The starting design is a nanobody that sits against the bromodomain of Caenorhabditis elegans bet-1, touching it with all three CDR loops. Every structure and outcome here is computed, with nothing measured at the bench.

Target: RHTNKLDYIMTTVLKEAGKHKHVWPFQKPVDAVALCIPLYHERVARPMDLKTIENRLKSTYYTCAQECIDDIETVFQNCYTFNGKEDDVTIMAQNVHEVIKKSLEQA

Starting nanobody: QLQLVESGGGLVQAGGSMRLSCAASRNFYISKMGWHRQAPGKQRELVAKIFDDIITYADSVKGRFTISRDNTKNTVYLQMNSLKVEDTAVYYCAARIIYYRPNYWGQGTQVTVSS

This is the structural model for those sequences.
Amino acid sequence: RHTNKLDYIMTTVLKEAGKHKHVWPFQKPVDAVALCIPLYHERVARPMDLKTIENRLKSTYYTCAQECIDDIETVFQNCYTFNGKEDDVTIMAQNVHEVIKKSLEQA
Amino acid sequence: QLQLVESGGGLVQAGGSMRLSCAASRNFYISKMGWHRQAPGKQRELVAKIFDDIITYADSVKGRFTISRDNTKNTVYLQMNSLKVEDTAVYYCAARIIYYRPNYWGQGTQVTVSS
């Protein structure tokens, strides 16, 4: 399904977030094997990443904007769940998360 | 497998300067790089680390040492000025990858400061 807000998320929110220097950890699924973190899928029940969200937007997977926003929130909450407060990737997540929140407020 | 190769160590007189380099074999999810050192009979200690524009120094080296990073070469540098005998140690390059808790370590390079 297409809506004006879903189009805005795809063409503006995610596009602007993709320009951020700290976005790269969140642009693909976490590869628990390559990163040697075998407990990742035990502690993160619903993996999510920005590429998966982009693909869902392109395939009209979402029925409303809130479903997409929930997936976006899951990307960052997964990072906060698995990692410590002061971990590099947590800091990177906080920075990208803030940019996205700001873009969503301007819709 | 990430490999780290240090270079630039050696012998230097107190008050002198030395520059260490560390090249990473590839850009593999590296979030930060840094330098640690281990003097004889002591525990390995942080000297400096760099995460983007966030730089941390041990108090004992502030104002004398400068860390920098060239992401295009996957290389971190440590410029050491006003060297003291107590700076004598094996200096180890360290790299942190996202999500992975342990550091990757180089083999170390000896720095000896003579009086």

Numbering is sequential along each chain. In CDR3, Y99 nestles among target V30, L35, I37, F82, N83 and V89, while I98 lies against target W24, P25 and V89. Binder S31, K32 and F51 gather around target D88.

Problem: What do F51L, I98P and P102G do to predicted binding?

Solution: They are predicted to weaken it sharply, leaving no reliable pose. Binder F51 normally covers target D88 and M92, I98 meets the W24 patch, and P102 has no steady contact. Lost nonpolar contact or a reshaped CDR3 backbone could be responsible. The start remains the reference, meaning the best design so far.

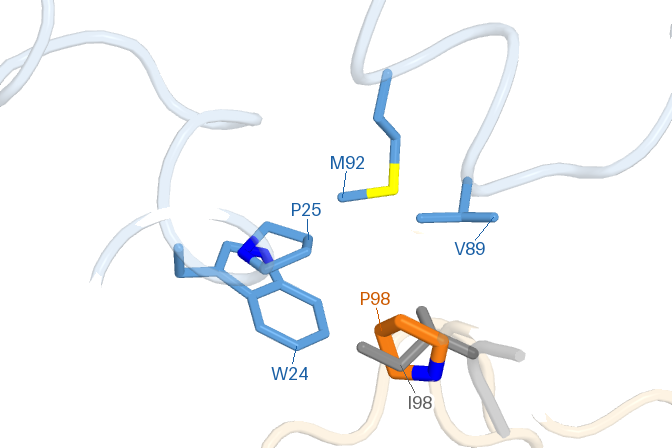
I98P, with the old side chain gray, the new one orange, and target W24, P25, V89 and M92 blue. Throughout, dashed lines are the polar contacts of just the one model drawn; some don't hold up in repeat predictions, and the text doesn't count them.

Problem: Is the S31R, K32T variant predicted to bind less or more avidly than the reference?

Solution: Far less avidly, as modelled, with no clear placement. In the reference, S31 hydrogen-bonds to target D88 and K32 forms a salt bridge with it. Arginine may crowd that spot, while threonine gives up the charge.

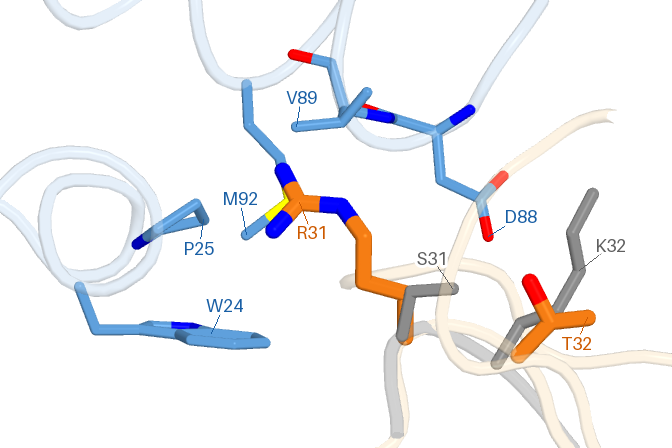
S31R and K32T laid onto the earlier pose, near target W24, D88 and V89.

Problem: Are Y29V, K32Y and F51R expected to weaken binding?

Solution: Yes, predicted binding is much weaker, and the pose becomes uncertain. Three contacts are disturbed at once: binder Y29 on target W24 and L35, K32 on target D88, and F51 on target D88 and M92. Their effects cannot be separated.

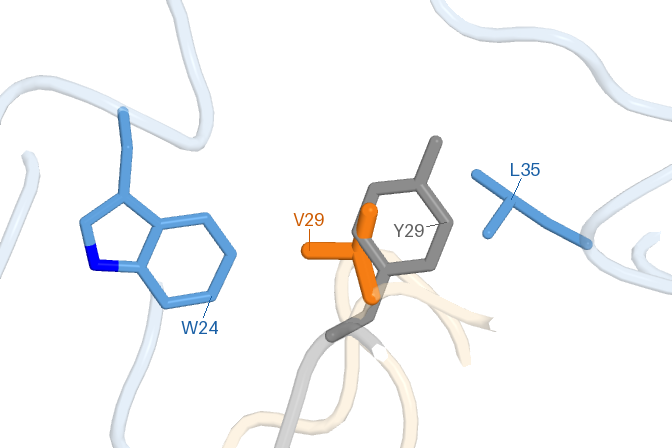
Y29V beside target W24 and L35.

Problem: How do I98V, Y99L and Y100N affect predicted binding?

Solution: Computed affinity falls steeply, and no convincing pose emerges. All three side chains shrink, which plausibly underfills the target pocket around binder Y99 and gives up the ring that rests on target C36.

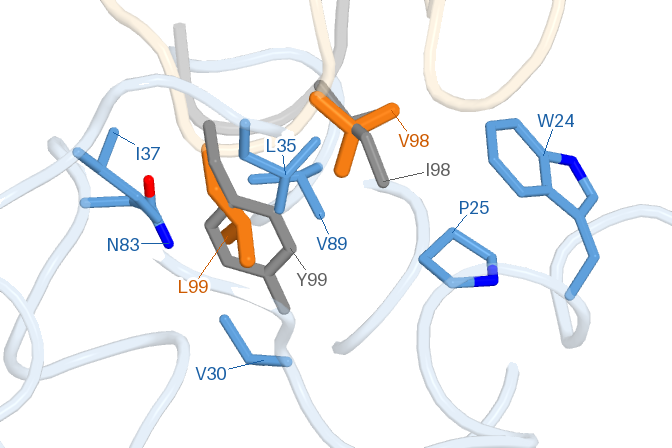
Y99L and I98V among target W24, V30, L35 and V89.

Problem: Is the F28D, I98V, R101H variant expected to bind less or more tightly?

Solution: More tightly, by prediction, and it becomes the reference. Binder D28 loses phenylalanine's contact with target A34, V98 keeps target W24 and V89, and H101 only grazes target D87, where arginine had a salt bridge. Binder Y29 also leaves target W24. These losses do not explain the gain.

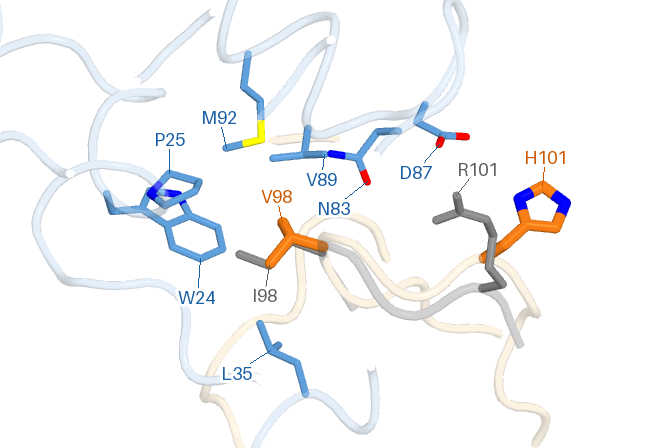
I98V and R101H with target W24, D87 and V89.

Problem: Would one anticipate poorer predicted binding with K32F and Y99F?

Solution: No, better binding is predicted, and both carry forward. Binder F32 still touches target D88, without the salt bridge. Lacking the hydroxyl, F99 trades target I37, F82 and N83 for P25 and F26, while binder F51 gains target H22. A plain ring may suit that nonpolar side of the pocket, though neither replacement is tested alone.

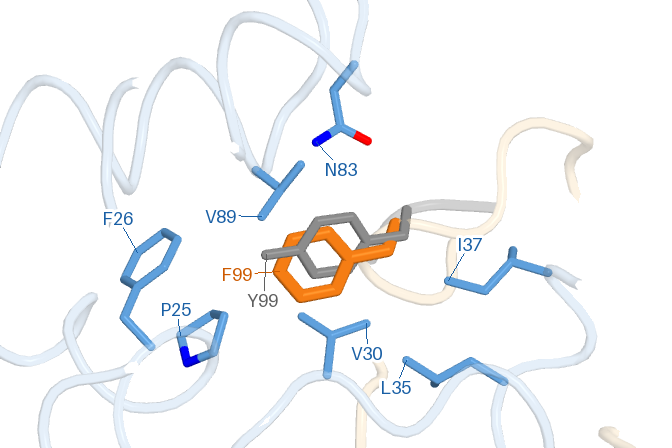
Y99F among target P25, F26, I37 and N83.

Problem: What happens to predicted binding with Y29F and D53S?

Solution: Modelled affinity drops heavily, and the nanobody has no dependable pose. In the reference, Y29 leans on target L35 and D53 pairs with target K21. Losing that salt bridge is a plausible cause, but the tyrosine hydroxyl may matter too.

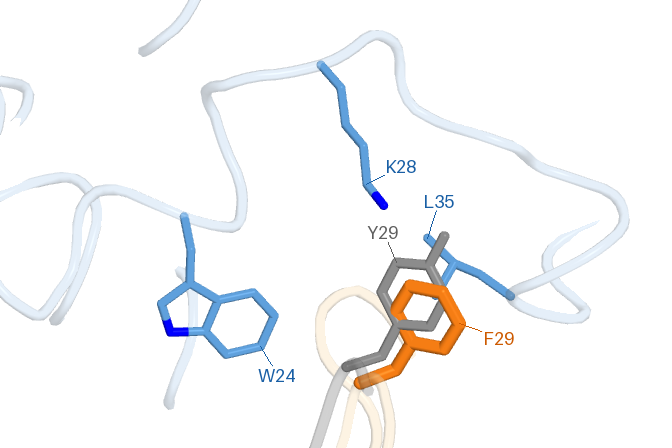
Y29F near target W24, K28 and L35.

Problem: Do F51L and H101R lower or raise predicted affinity?

Solution: They are predicted to lower it. Binder L51 keeps target M92 but loses H22. In the current reference, H101 rests against target F82 and hydrogen-bonds to its backbone and to N83, and arginine retains only the backbone bond. Binder Y100 also slips off target C36 and I37, so the cost may be spread across several sites.

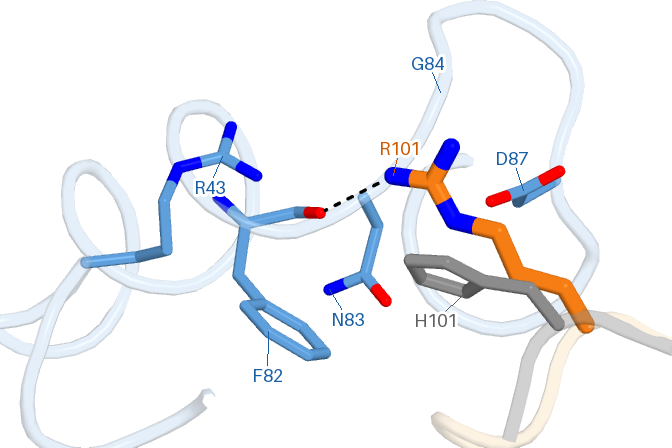
H101R near target F82, N83 and D87.

Problem: Is the V98I variant expected to bind less well than the reference?

Solution: Yes, its predicted binding is weaker. Both side chains touch target W24, P25 and V89, but with isoleucine, binder Y100 loses target C36. The extra carbon gains no new partner and may nudge the loop aside.

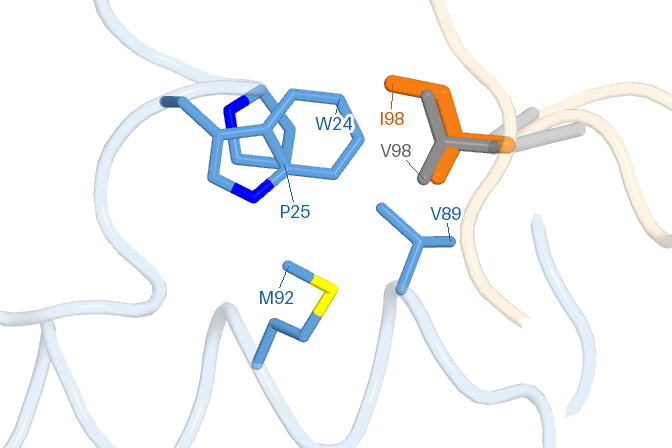
V98I against target W24, P25 and V89.

Problem: What do R26I, D52A and R96K do to predicted binding?

Solution: They are expected to weaken it. Binder A52 touches target H22 without aspartate's hydrogen bond, and K96 only brushes target D87 and D88, losing arginine's salt bridge to D87. Binder position 26 hardly engages either way. New contacts, including binder F51 on target D88 and I91, apparently cannot offset the lost polar links.

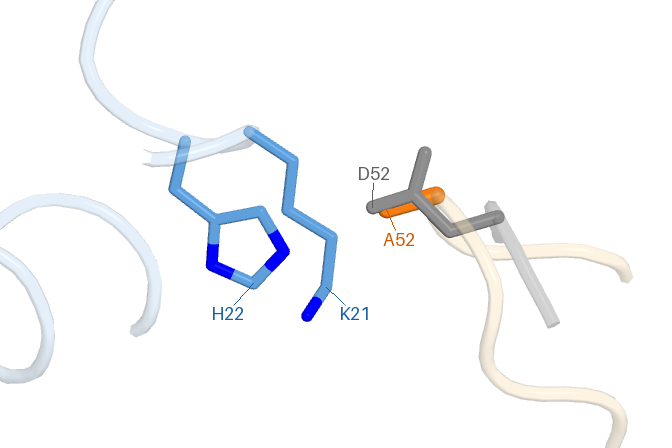
D52A beside target K21 and H22.

Problem: Is the F32S variant predicted to bind less or more avidly?

Solution: Far more avidly, as computed, and it becomes the reference. A ring pressed against target D88 gives way to a hydroxyl that hydrogen-bonds to it. Binder K49 gains a salt bridge to the same aspartate, and F51 exchanges target H22 for D88 and I91. Serine probably both suits the carboxylate and makes room for its neighbors.

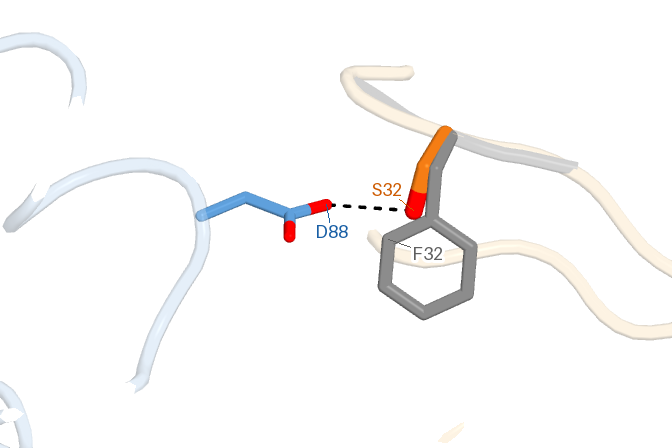
F32S beside target D88.

Problem: Would one anticipate a drop in predicted binding from F99H?

Solution: No, comparable binding is predicted, and the reference keeps F99. Histidine holds target V30, L35 and V89, swapping P25 and F26 for contact with F82 and a hydrogen bond to N83. The polar gain seems to balance the nonpolar loss.

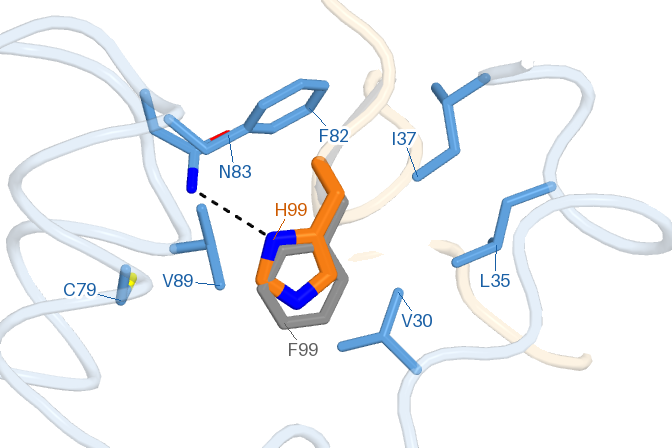
F99H among target V30, L35, F82 and N83.

Problem: How does predicted binding respond to I97P and F99N?

Solution: It is predicted to weaken greatly, with no trustworthy pose. Binder I97 only skims target L35, but proline could distort the loop. Small, polar asparagine is also an unlikely substitute for a ring surrounded by target P25, F26, V30, L35 and V89.

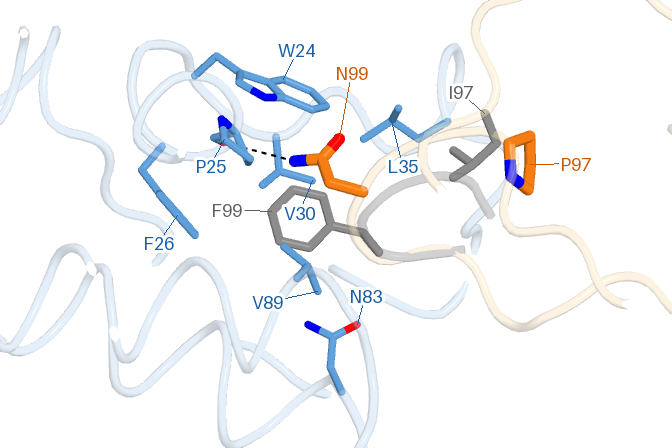
F99N and I97P near target P25, F26, L35 and V89.

Problem: Does H101R alone give looser or tighter predicted binding?

Solution: Looser, as modelled. Arginine forms a salt bridge with target D87 but abandons histidine's hydrogen bonds to target N83 and the F82 backbone, and binder Y100 loses target C36. The compact ring appears to fit this rim better than a long, charged chain.

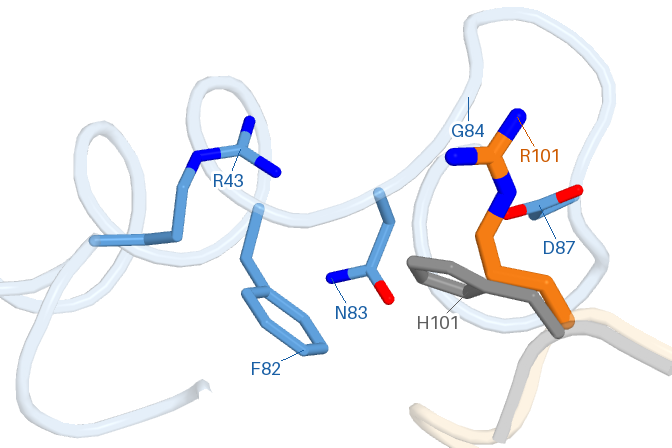
H101R with target F82, N83 and D87.

Problem: Would one expect F51K and D52S to reduce predicted binding?

Solution: Yes, a large loss is expected, and the placement is unresolved. Lysine would put a charge where binder F51 meets nonpolar target I91 and M92, even though D88 is nearby. Serine may also fail to reproduce binder D52's contacts with target K21 and H22.

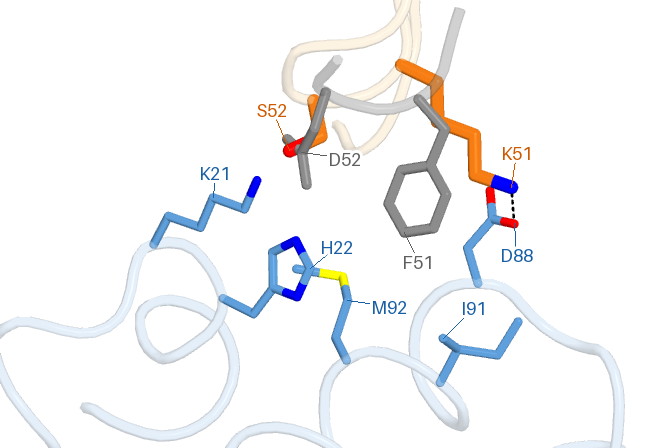
F51K and D52S near target K21, H22, I91 and M92.

Problem: What do S32N, D53K and R96N do to predicted binding?

Solution: They are predicted to weaken it severely. Binder N32 still hydrogen-bonds to target D88, but salt bridges vanish from binder positions 53, 96 and 49 to target K21, D87 and D88, respectively. Binder D52 now pairs with target K21, apparently too little to compensate.

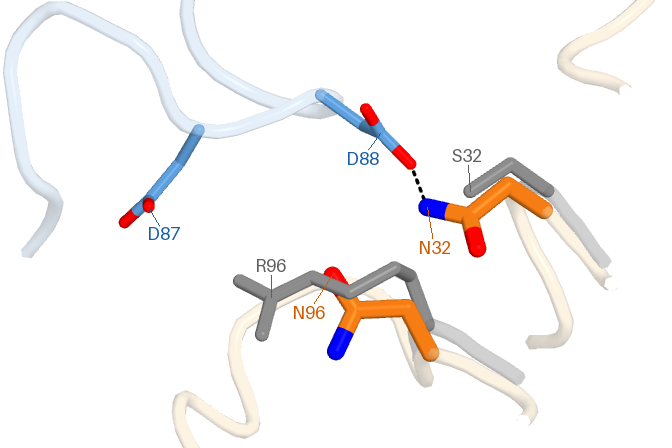
R96N and S32N beside target D87 and D88.

Problem: Is the R26Y, S31K variant predicted to bind less or more avidly?

Solution: Far less avidly, by prediction, and without a credible pose. Binder R26 scarcely reaches target A34, whereas S31 hydrogen-bonds to target D88. As in the S31R trial, a long side chain may not fit despite its favorable charge, though neither trial isolates that replacement.

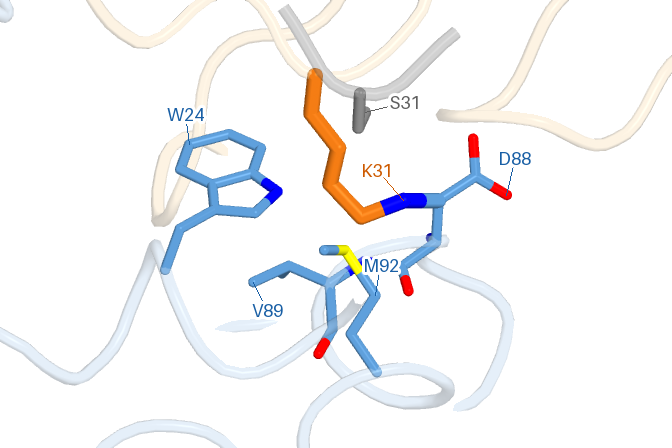
S31K near target W24, D88, V89 and M92.

The best design overall carries F28D, K32S, I98V, Y99F and R101H, and is predicted to bind far better than the start, with a confidently modelled interface.

Final nanobody: QLQLVESGGGLVQAGGSMRLSCAASRNDYISSMGWHRQAPGKQRELVAKIFDDIITYADSVKGRFTISRDNTKNTVYLQMNSLKVEDTAVYYCAARIVFYHPNYWGQGTQVTVSS

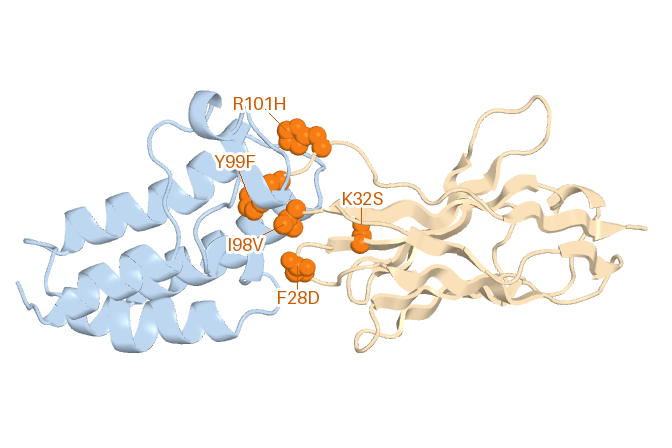
The final complex, with the target pale blue, the binder pale orange, and side chains that differ from the start as orange spheres.

The predictions favor an aromatic ring at binder position 99, in the target pocket lined by V30, L35 and V89, with phenylalanine and histidine doing about equally well. Beside it, they prefer valine to isoleucine at 98, against target W24 and P25, and histidine to arginine at 101, against target F82 and N83. At binder position 32, facing target D88, they strongly prefer serine to phenylalanine.

Combined replacements suggest, less directly, keeping a small hydrogen-bonding side chain at binder position 31 and phenylalanine at 51, over target I91 and M92. They also support matched polar partners: binder D52 and D53 toward target H22 and K21, and binder R96 and K49 toward target D87 and D88. On the same evidence, the things to avoid are new prolines in CDR3, a nonaromatic residue at 99, long basic side chains at 31 or 51, and replacements that break those salt bridges.